# Nanobody variants against a Chloroflexota monooxygenase reductase component

Target sequence: MDNALKKTVLRLFTYGLYAATTKQGDDVGVMTVNWLTQCSFDPPLLALAVEADSHSRQVIEASGTFALNLYESGQRELAGSLGRTFRKHPEKITEVAWQPGPATGSPLLENALGWVECKVTSSLPTGDHILFVAEVVEAGLNREGVPLTLKETGFKYAG

Starting nanobody (VHH) sequence: QVQLVETGGGLVQPGGSLRLSCAASGFTFSRALMGWARQVPGKGLEWVSYINVEEDTDYQSSVKGRFTISRDNAKSTVYLQMNSLKPEDTAVYYCARGPISAFEPNDLDNYDYWGQGTQVTVSS

This is the structural model for those sequences.
């Protein structure tokens, strides 16, 4: 397989961009993610791949819950900021306004376009990521707008 | 424990070349974003170059075309070939490790492990 061609083709897929948030007691995770798909209507399931060597992965496993906060078009700087490593920036979540979600307690970002709260139903290792399958248990919309995409940002988290 | 050890620095005349090496251990090297940063005297730390697991590369505009980053996964080593060196390239050069991928690999806040650095001095 030609690695340059593989990289080119994998980057042709369309990706959204989201803040994954999770909370277990005082332990809070936030990270920018883009490897997300719906995988069932009934029950409403999402599949989210999260970097295995991340703080948020640990908190999601401990809590069994997370929220996905949709960035709006124009929020490239926020998405980059929340994508920084937790090891250097454990205080990232304090830099944004949020409320605890009514169903899971997961942080819901006030600056997001909208959000869903999710309960993990299963997971499996997928190489350098963990794939979480989770049921959508609550949803909300903060405002109408255009969702942020990976392409708009120029970020290259694929290939 | 993660270790990054830079070598290959030194004194060189303007227009000369150096090759920096960074020997890595304590993690799966082939699954890490690797980067170079430099501390210019009297300035803050600035990003120089990165190479990710798919061998995408990018460079700060002031070094693009002169510097080349590469990696050898079998030797767990990342390299920075520096050509056409200028006095403004004088700095301590640091090797850094990031996650498997980053949304902004040119943002130094994505790098969580750092070497001790190697001095590069470009002077006549």

The target was the reductase component of 3-hydroxy-9,10-secoandrosta-1,3,5(10)-triene-9,17-dione monooxygenase from Chloroflexota. Numbering runs sequentially along each chain and follows no antibody scheme.

The site combined a largely hydrophobic patch, including target Leu17, Val33, Leu150, Phe155 and Tyr157, with many charged side chains. The nanobody's CDR2 faced target Lys7 and Arg11, both on a helix. Its CDR3 covered the patch and reached target Glu51, Asp128, the helical Arg76 and the loop from Arg84 to His89.

All structures and outcomes here were computed rather than measured, with each gain or loss reflecting how a structure prediction model rated that variant's interface. Each step changed the best nanobody so far, called the reference.

## Step 1: Tyr113→Asp

Tyr113, in CDR3, lay against target Arg87 and hydrogen-bonded to it. With aspartate in its place, the modelled interface improved, and the variant became the reference.

Asp113 formed a salt bridge with the same arginine, and the neighboring binder Asp112 gained packing and a hydrogen bond with target Thr85. These gains probably outweighed a newly close approach between the like charges of binder Arg97 and target Arg87.

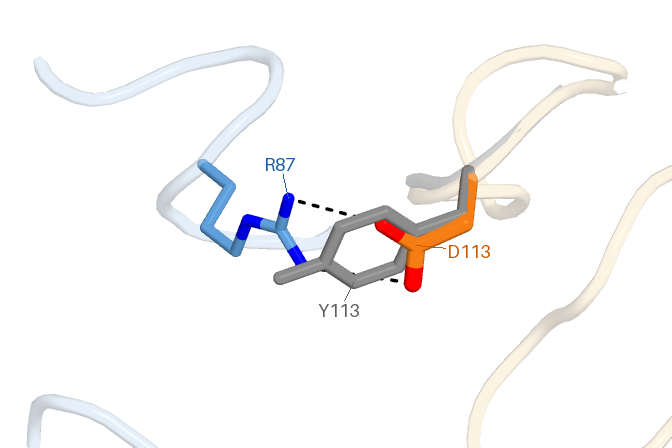
Tyr113→Asp beside target Arg87, with the old side chain in gray, the new one in orange and target residues in blue. In every panel, a dashed line is a polar contact in that particular model; the text goes by what most predictions agree on, which may be fewer bonds.

## Step 2: Phe103→Leu

Phe103, in CDR3, was nestled among target Leu17, Thr32, Val33, Asn34, Leu150, Phe155 and Tyr157. Changing it to leucine made the modelled interface deteriorate sharply, and the reference was kept.

Leu103 reached only target Thr32 and Phe155. Although also hydrophobic, leucine apparently lacked the size and flat surface needed to fill this patch.

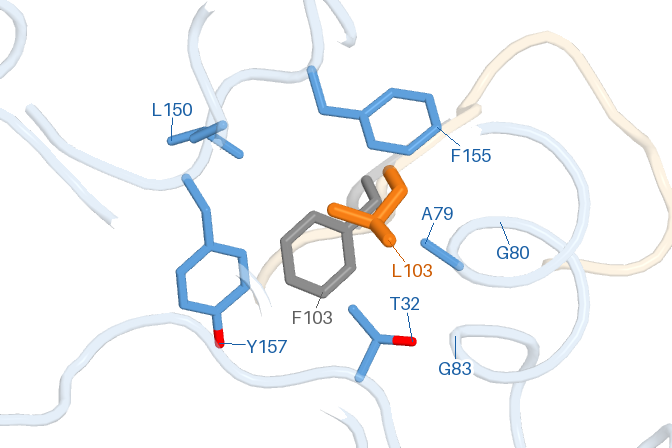
Phe103→Leu among target residues including Thr32, Leu150, Phe155 and Tyr157.

## Step 3: Asp56→Gln

In CDR2, Asp56 rested on target Lys7 and formed salt bridges with both Lys7 and Arg11. The modelled interface deteriorated severely with glutamine, so the aspartate stayed.

The model could not place this variant with confidence, leaving no new contacts to interpret. Losing the negative charge opposite a basic stretch of helix was a plausible cause.

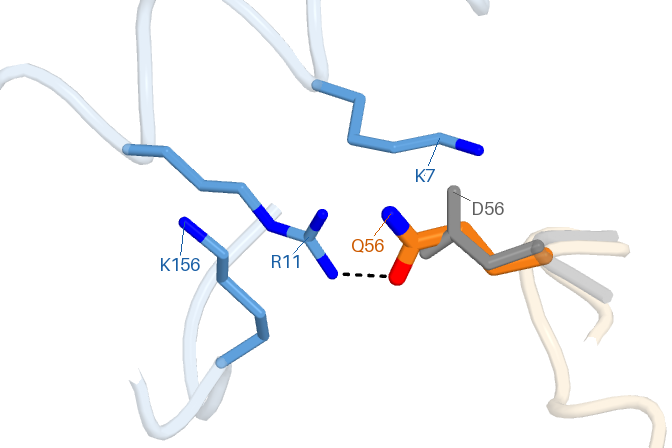
Asp56→Gln with target Lys7, Arg11 and Lys156.

## Step 4: Arg31→Tyr

Arg31, in CDR1, only grazed target Asp128. When it became tyrosine, the modelled interface deteriorated, and the change was dropped.

Tyr31 did pack against that aspartate, so closer contact alone was no benefit. A positive side chain may have suited the acidic neighbor better than an aromatic ring.

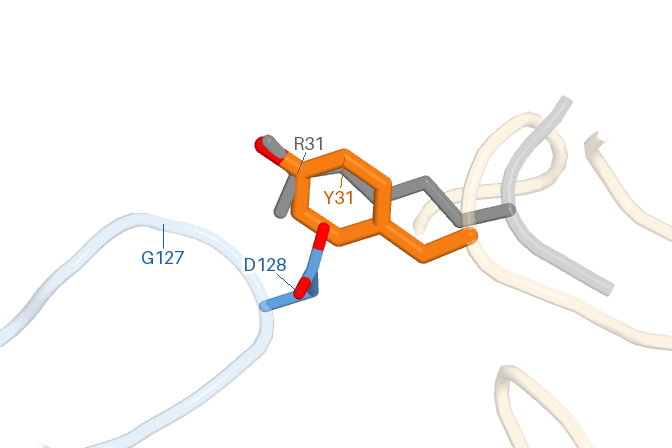
Arg31→Tyr near target Gly127 and Asp128.

## Step 5: Tyr111→Trp

Tryptophan replaced Tyr111, a CDR3 residue in marginal contact with target Lys88. A large deterioration of the modelled interface followed, and the reference stood.

No reliable binding pose emerged, and the tyrosine's faint target contact did not explain so large an effect. The bulkier ring may have disturbed the shape of CDR3 itself.

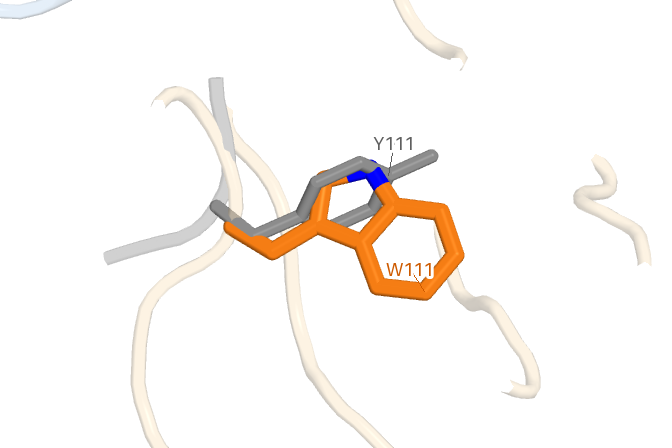
Tyr111→Trp, with no target residue close enough to be drawn.

## Step 6: Ile100→Asn

Ile100, in CDR3, sat against target Glu51 and Asp128. With asparagine there, the modelled interface deteriorated greatly, and isoleucine was retained.

The nanobody's placement became uncertain. Although its target neighbors were acidic, this position seemed to depend on a nonpolar shape that a small amide could not supply.

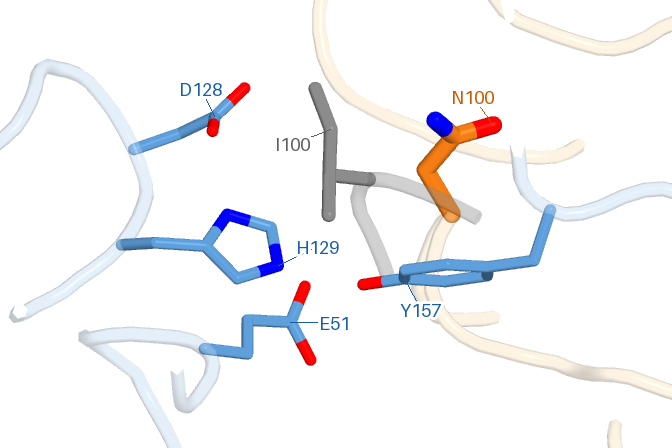
Ile100→Asn with target Glu51, Asp128, His129 and Tyr157.

## Step 7: Ser101→Val and Asp112→Glu

Both changes fell in CDR3, where Ser101 touched target Tyr157, while Asp112 lay against target Thr85 and Arg87 and hydrogen-bonded to the threonine. Together they made the modelled interface deteriorate, and neither was kept.

The old contacts persisted, and Glu112 even added a salt bridge to target Arg87, so the contacts did not account for the loss. Either valine's branching or glutamate's extra length might have strained the loop.

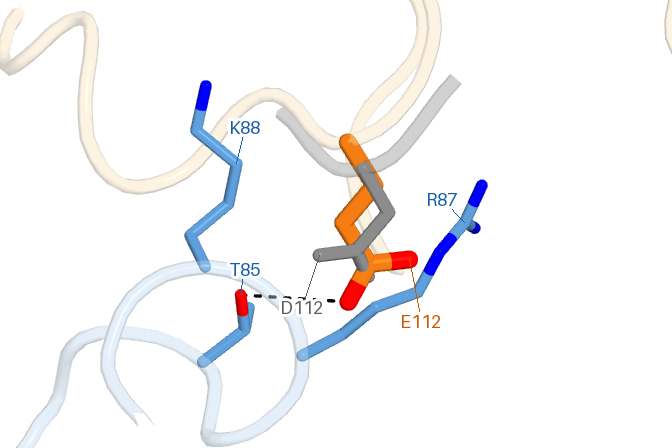
Asp112→Glu beside target Thr85, Arg87 and Lys88.

## Step 8: Phe103→Leu and Asp113→Tyr

This step replaced the CDR3 ring on the hydrophobic patch along with the aspartate paired with target Arg87. The modelled interface deteriorated heavily, leaving the reference in place.

The prediction gave no dependable arrangement of the complex. The result agreed with steps 1 and 2, where Tyr113 and Leu103 had each been the less favored residue, and the leucine alone had been enough for a large loss.

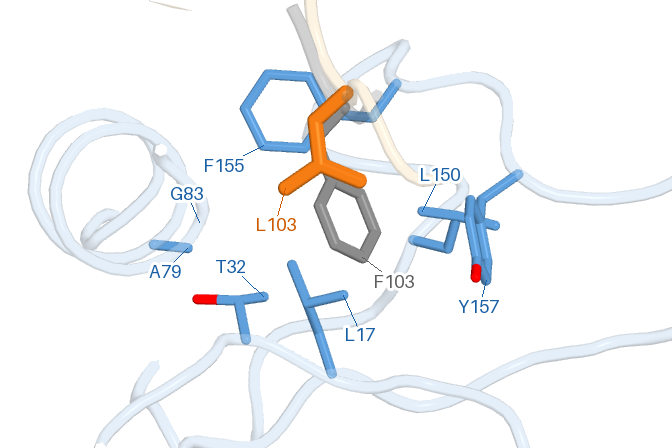
Phe103→Leu with target residues including Leu17, Thr32, Leu150, Phe155 and Tyr157.

## Step 9: Glu104→Met and Leu108→Glu

In CDR3, Glu104 formed a salt bridge with target Arg76 and leaned on target Phe155, while Leu108 just brushed target Lys88. The modelled interface deteriorated with this pair, which was discarded.

Met104 packed against target Gly80 and Phe155 but could not pair with the arginine, and Glu108 found no lasting partner on the target. The missing salt bridge was a likely contributor, though the changes were not tested separately.

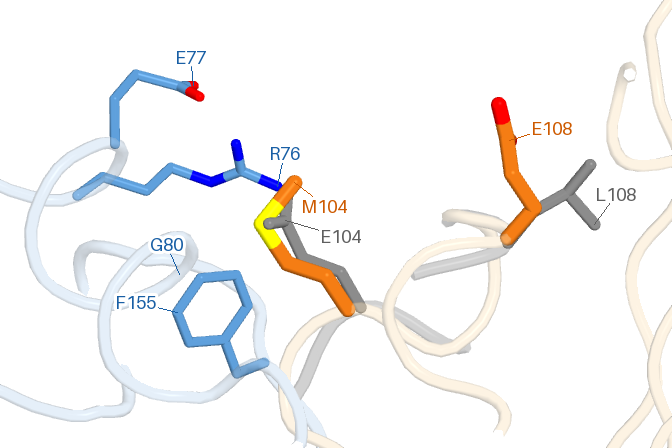
Glu104→Met and Leu108→Glu with target Arg76, Glu77, Gly80 and Phe155.

## Step 10: Asn52→Asp and Glu54→Met

In CDR2, Asn52 made glancing contact with target Arg11. Glu54 lay against target Lys7 and Gly159, with a backbone hydrogen bond to the lysine. Changing both improved the modelled interface, and the pair entered the reference.

Asp52 still only skimmed the arginine, and Met54 kept the packing without the hydrogen bond, so the contacts offered no clear explanation. Aspartate may have added longer-range attraction to the basic helix, or methionine may have suited the lysine's aliphatic stem. Neither change could be credited alone.

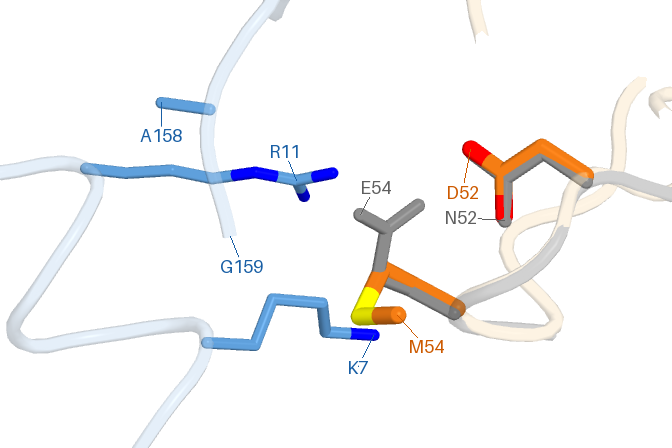
Asn52→Asp and Glu54→Met near target Lys7, Arg11, Ala158 and Gly159.

## Step 11: Phe103→Leu and Glu104→Ser

These CDR3 neighbors both touched target Phe155, with Phe103 spanning the hydrophobic patch and Glu104 bridging to target Arg76. Replacing them brought a steep deterioration of the modelled interface, and the reference held.

Leu103 again met only target Thr32 and Phe155, while Ser104 lost the salt bridge and scarcely reached that phenylalanine. Binder Met54 gained a backbone hydrogen bond to target Lys7, evidently too little to compensate. Given the leucine's large effect alone, the serine's share remained unclear.

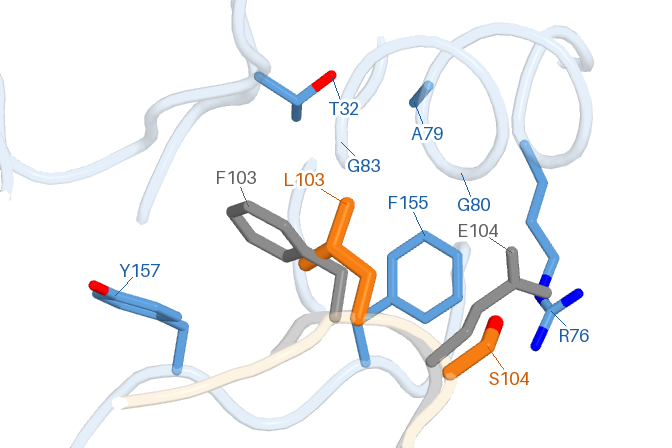
Phe103→Leu and Glu104→Ser with target residues including Thr32, Arg76, Phe155 and Tyr157.

## Step 12: Asp109→Gly

Asp109, in CDR3, packed against target Arg84 and His89, forming a salt bridge with the first and a hydrogen bond with the second. On removal of its side chain, the modelled interface improved, and Gly109 was carried forward.

The glycine made a backbone-to-backbone hydrogen bond with target Thr85, while binder Ile100 lost its backbone hydrogen bond to target Glu51. Target Arg84 had a salt-bridge partner in binder Asp107. Glycine's small size and flexibility probably let the two main chains meet.

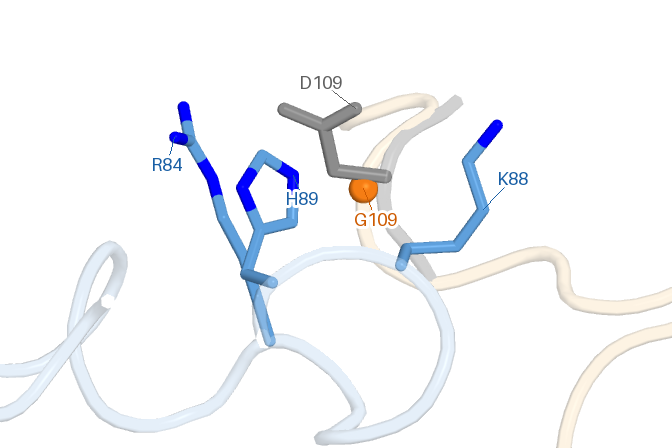
Asp109→Gly near target Arg84, Lys88 and His89.

## Step 13: Met54→Phe and Asp113→Tyr

Met54 in CDR2 rested on target Lys7 and Gly159, and Asp113 in CDR3 paired with target Arg87. Aromatic residues at both positions left the modelled interface essentially unchanged, so the reference remained.

Phe54 kept the methionine's contacts. Tyr113 lay against the arginine without a salt bridge, and binder Asp112 lost its hydrogen bond to target Thr85. Phenylalanine may have offset a cost from the tyrosine, or position 113 may have mattered less in this background.

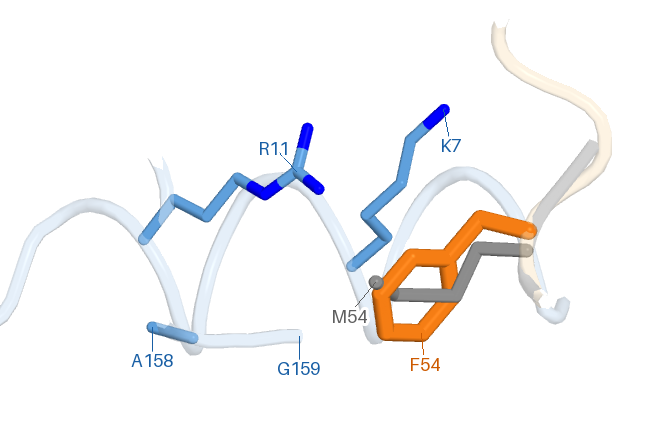
Met54→Phe beside target Lys7, Arg11, Ala158 and Gly159.

## Step 14: Ser101→Arg

Arginine replaced the small CDR3 serine that touched target Tyr157. The modelled interface deteriorated, and the change was set aside.

Arg101 still contacted the tyrosine but brought a positive charge close to target Arg11, suggesting repulsion. Bulk might also have mattered, since the Val101 variant in step 7 lost ground too, albeit with a second change.

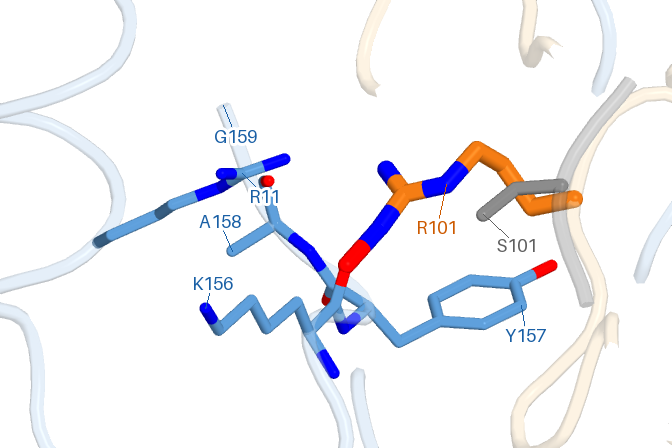
Ser101→Arg with target Arg11 and the stretch from Lys156 to Gly159.

## Step 15: Ile100→Leu

Ile100, the CDR3 residue lying against target Glu51 and Asp128, was exchanged for its isomer. The modelled interface deteriorated sharply, and the reference kept isoleucine.

Leu100 still packed against target Asp128, but its packing with target Glu51 gave way to a backbone hydrogen bond. Together with step 6, this suggested a need for isoleucine's particular shape, since both leucine and asparagine branch one carbon farther from the backbone.

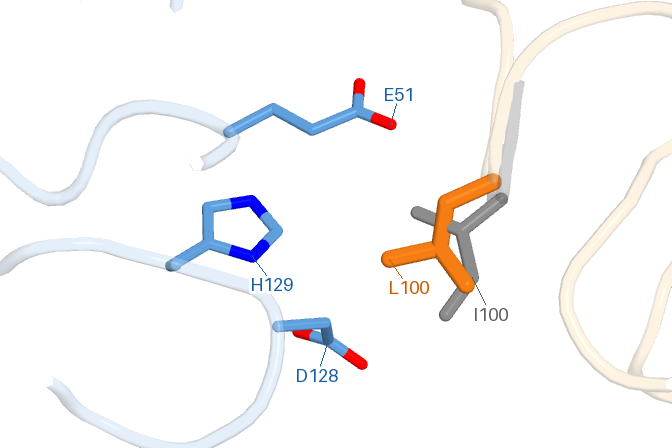
Ile100→Leu beside target Glu51, Asp128 and His129.

## Step 16: Asp56→Asn

Asp56, the CDR2 partner of target Lys7 and Arg11, became a neutral amide of nearly the same size. This made the modelled interface deteriorate, and it was not adopted.

Asn56 touched and hydrogen-bonded to the lysine, but the salt bridges were gone, and binder Met54 lost its packing against target Lys7 and Gly159. With glutamine also disfavored, the charge itself appeared to hold CDR2 in place.

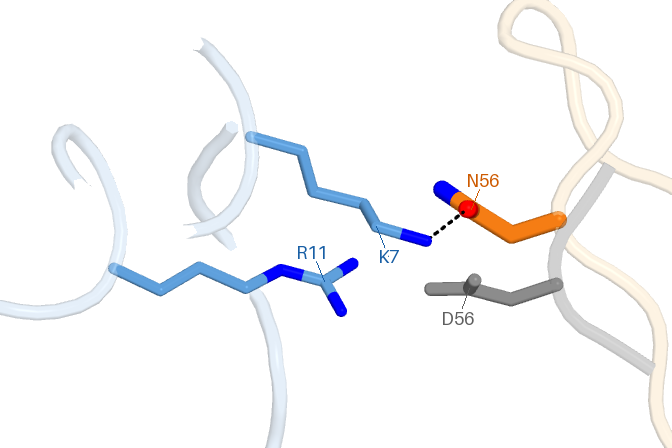
Asp56→Asn facing target Lys7 and Arg11.

## Step 17: Pro99→Gly and Gly109→Asp

In CDR3, Pro99 lightly touched target Glu51 and Thr85, and Gly109 shared a main-chain hydrogen bond with that threonine. With both changed, the modelled interface deteriorated greatly, and the variant was rejected.

Gly99 only grazed target Glu51. Asp109 recovered its contacts with target Arg84 and His89, and binder Ile100 regained its backbone bond to target Glu51. However, the main-chain bond to target Thr85 disappeared, as did the salt bridge from binder Asp107 to target Arg84. Reversing step 12 probably explained part of the loss, and removing proline's rigidity may have added to it.

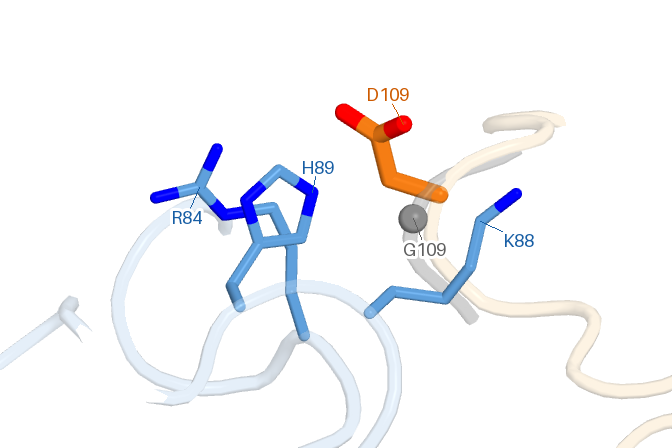
Gly109→Asp with target Arg84, Lys88 and His89.

## The final design and what the target favored

The best design was the reference from step 12, carrying Asn52→Asp, Glu54→Met, Asp109→Gly and Tyr113→Asp. Its modelled interface was confidently predicted and greatly improved over the start.

Final sequence: QVQLVETGGGLVQPGGSLRLSCAASGFTFSRALMGWARQVPGKGLEWVSYIDVMEDTDYQSSVKGRFTISRDNAKSTVYLQMNSLKPEDTAVYYCARGPISAFEPNDLGNYDDWGQGTQVTVSS

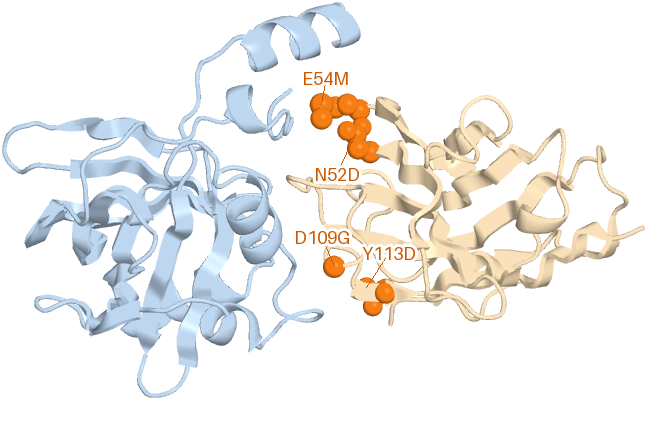
The whole final complex, with the target in pale blue, the nanobody in pale orange and side chains that differ from the start as orange spheres.

The predictions favored a closely fitted nonpolar core in CDR3, with aromatic Phe103 on the target's hydrophobic patch and β-branched Ile100 against target Glu51 and Asp128. Around it, they favored acidic binder residues opposite basic target ones, most clearly Asp56 facing Lys7 and Arg11, then Asp113 facing Arg87 and, on evidence from paired changes only, Glu104 facing Arg76. Glycine was preferred at binder position 109, where the backbone met target Thr85. Binder Asp52 and Met54 were favored as a pair.

The predictions argued against leucine at binder positions 100 or 103, neutral amides at 56 or 100, arginine at 101, tyrosine at 31 and tryptophan at 111. Extra salt bridges did not reliably raise predicted binding, and charge pairing seemed to help only where it also suited the shape of CDR3.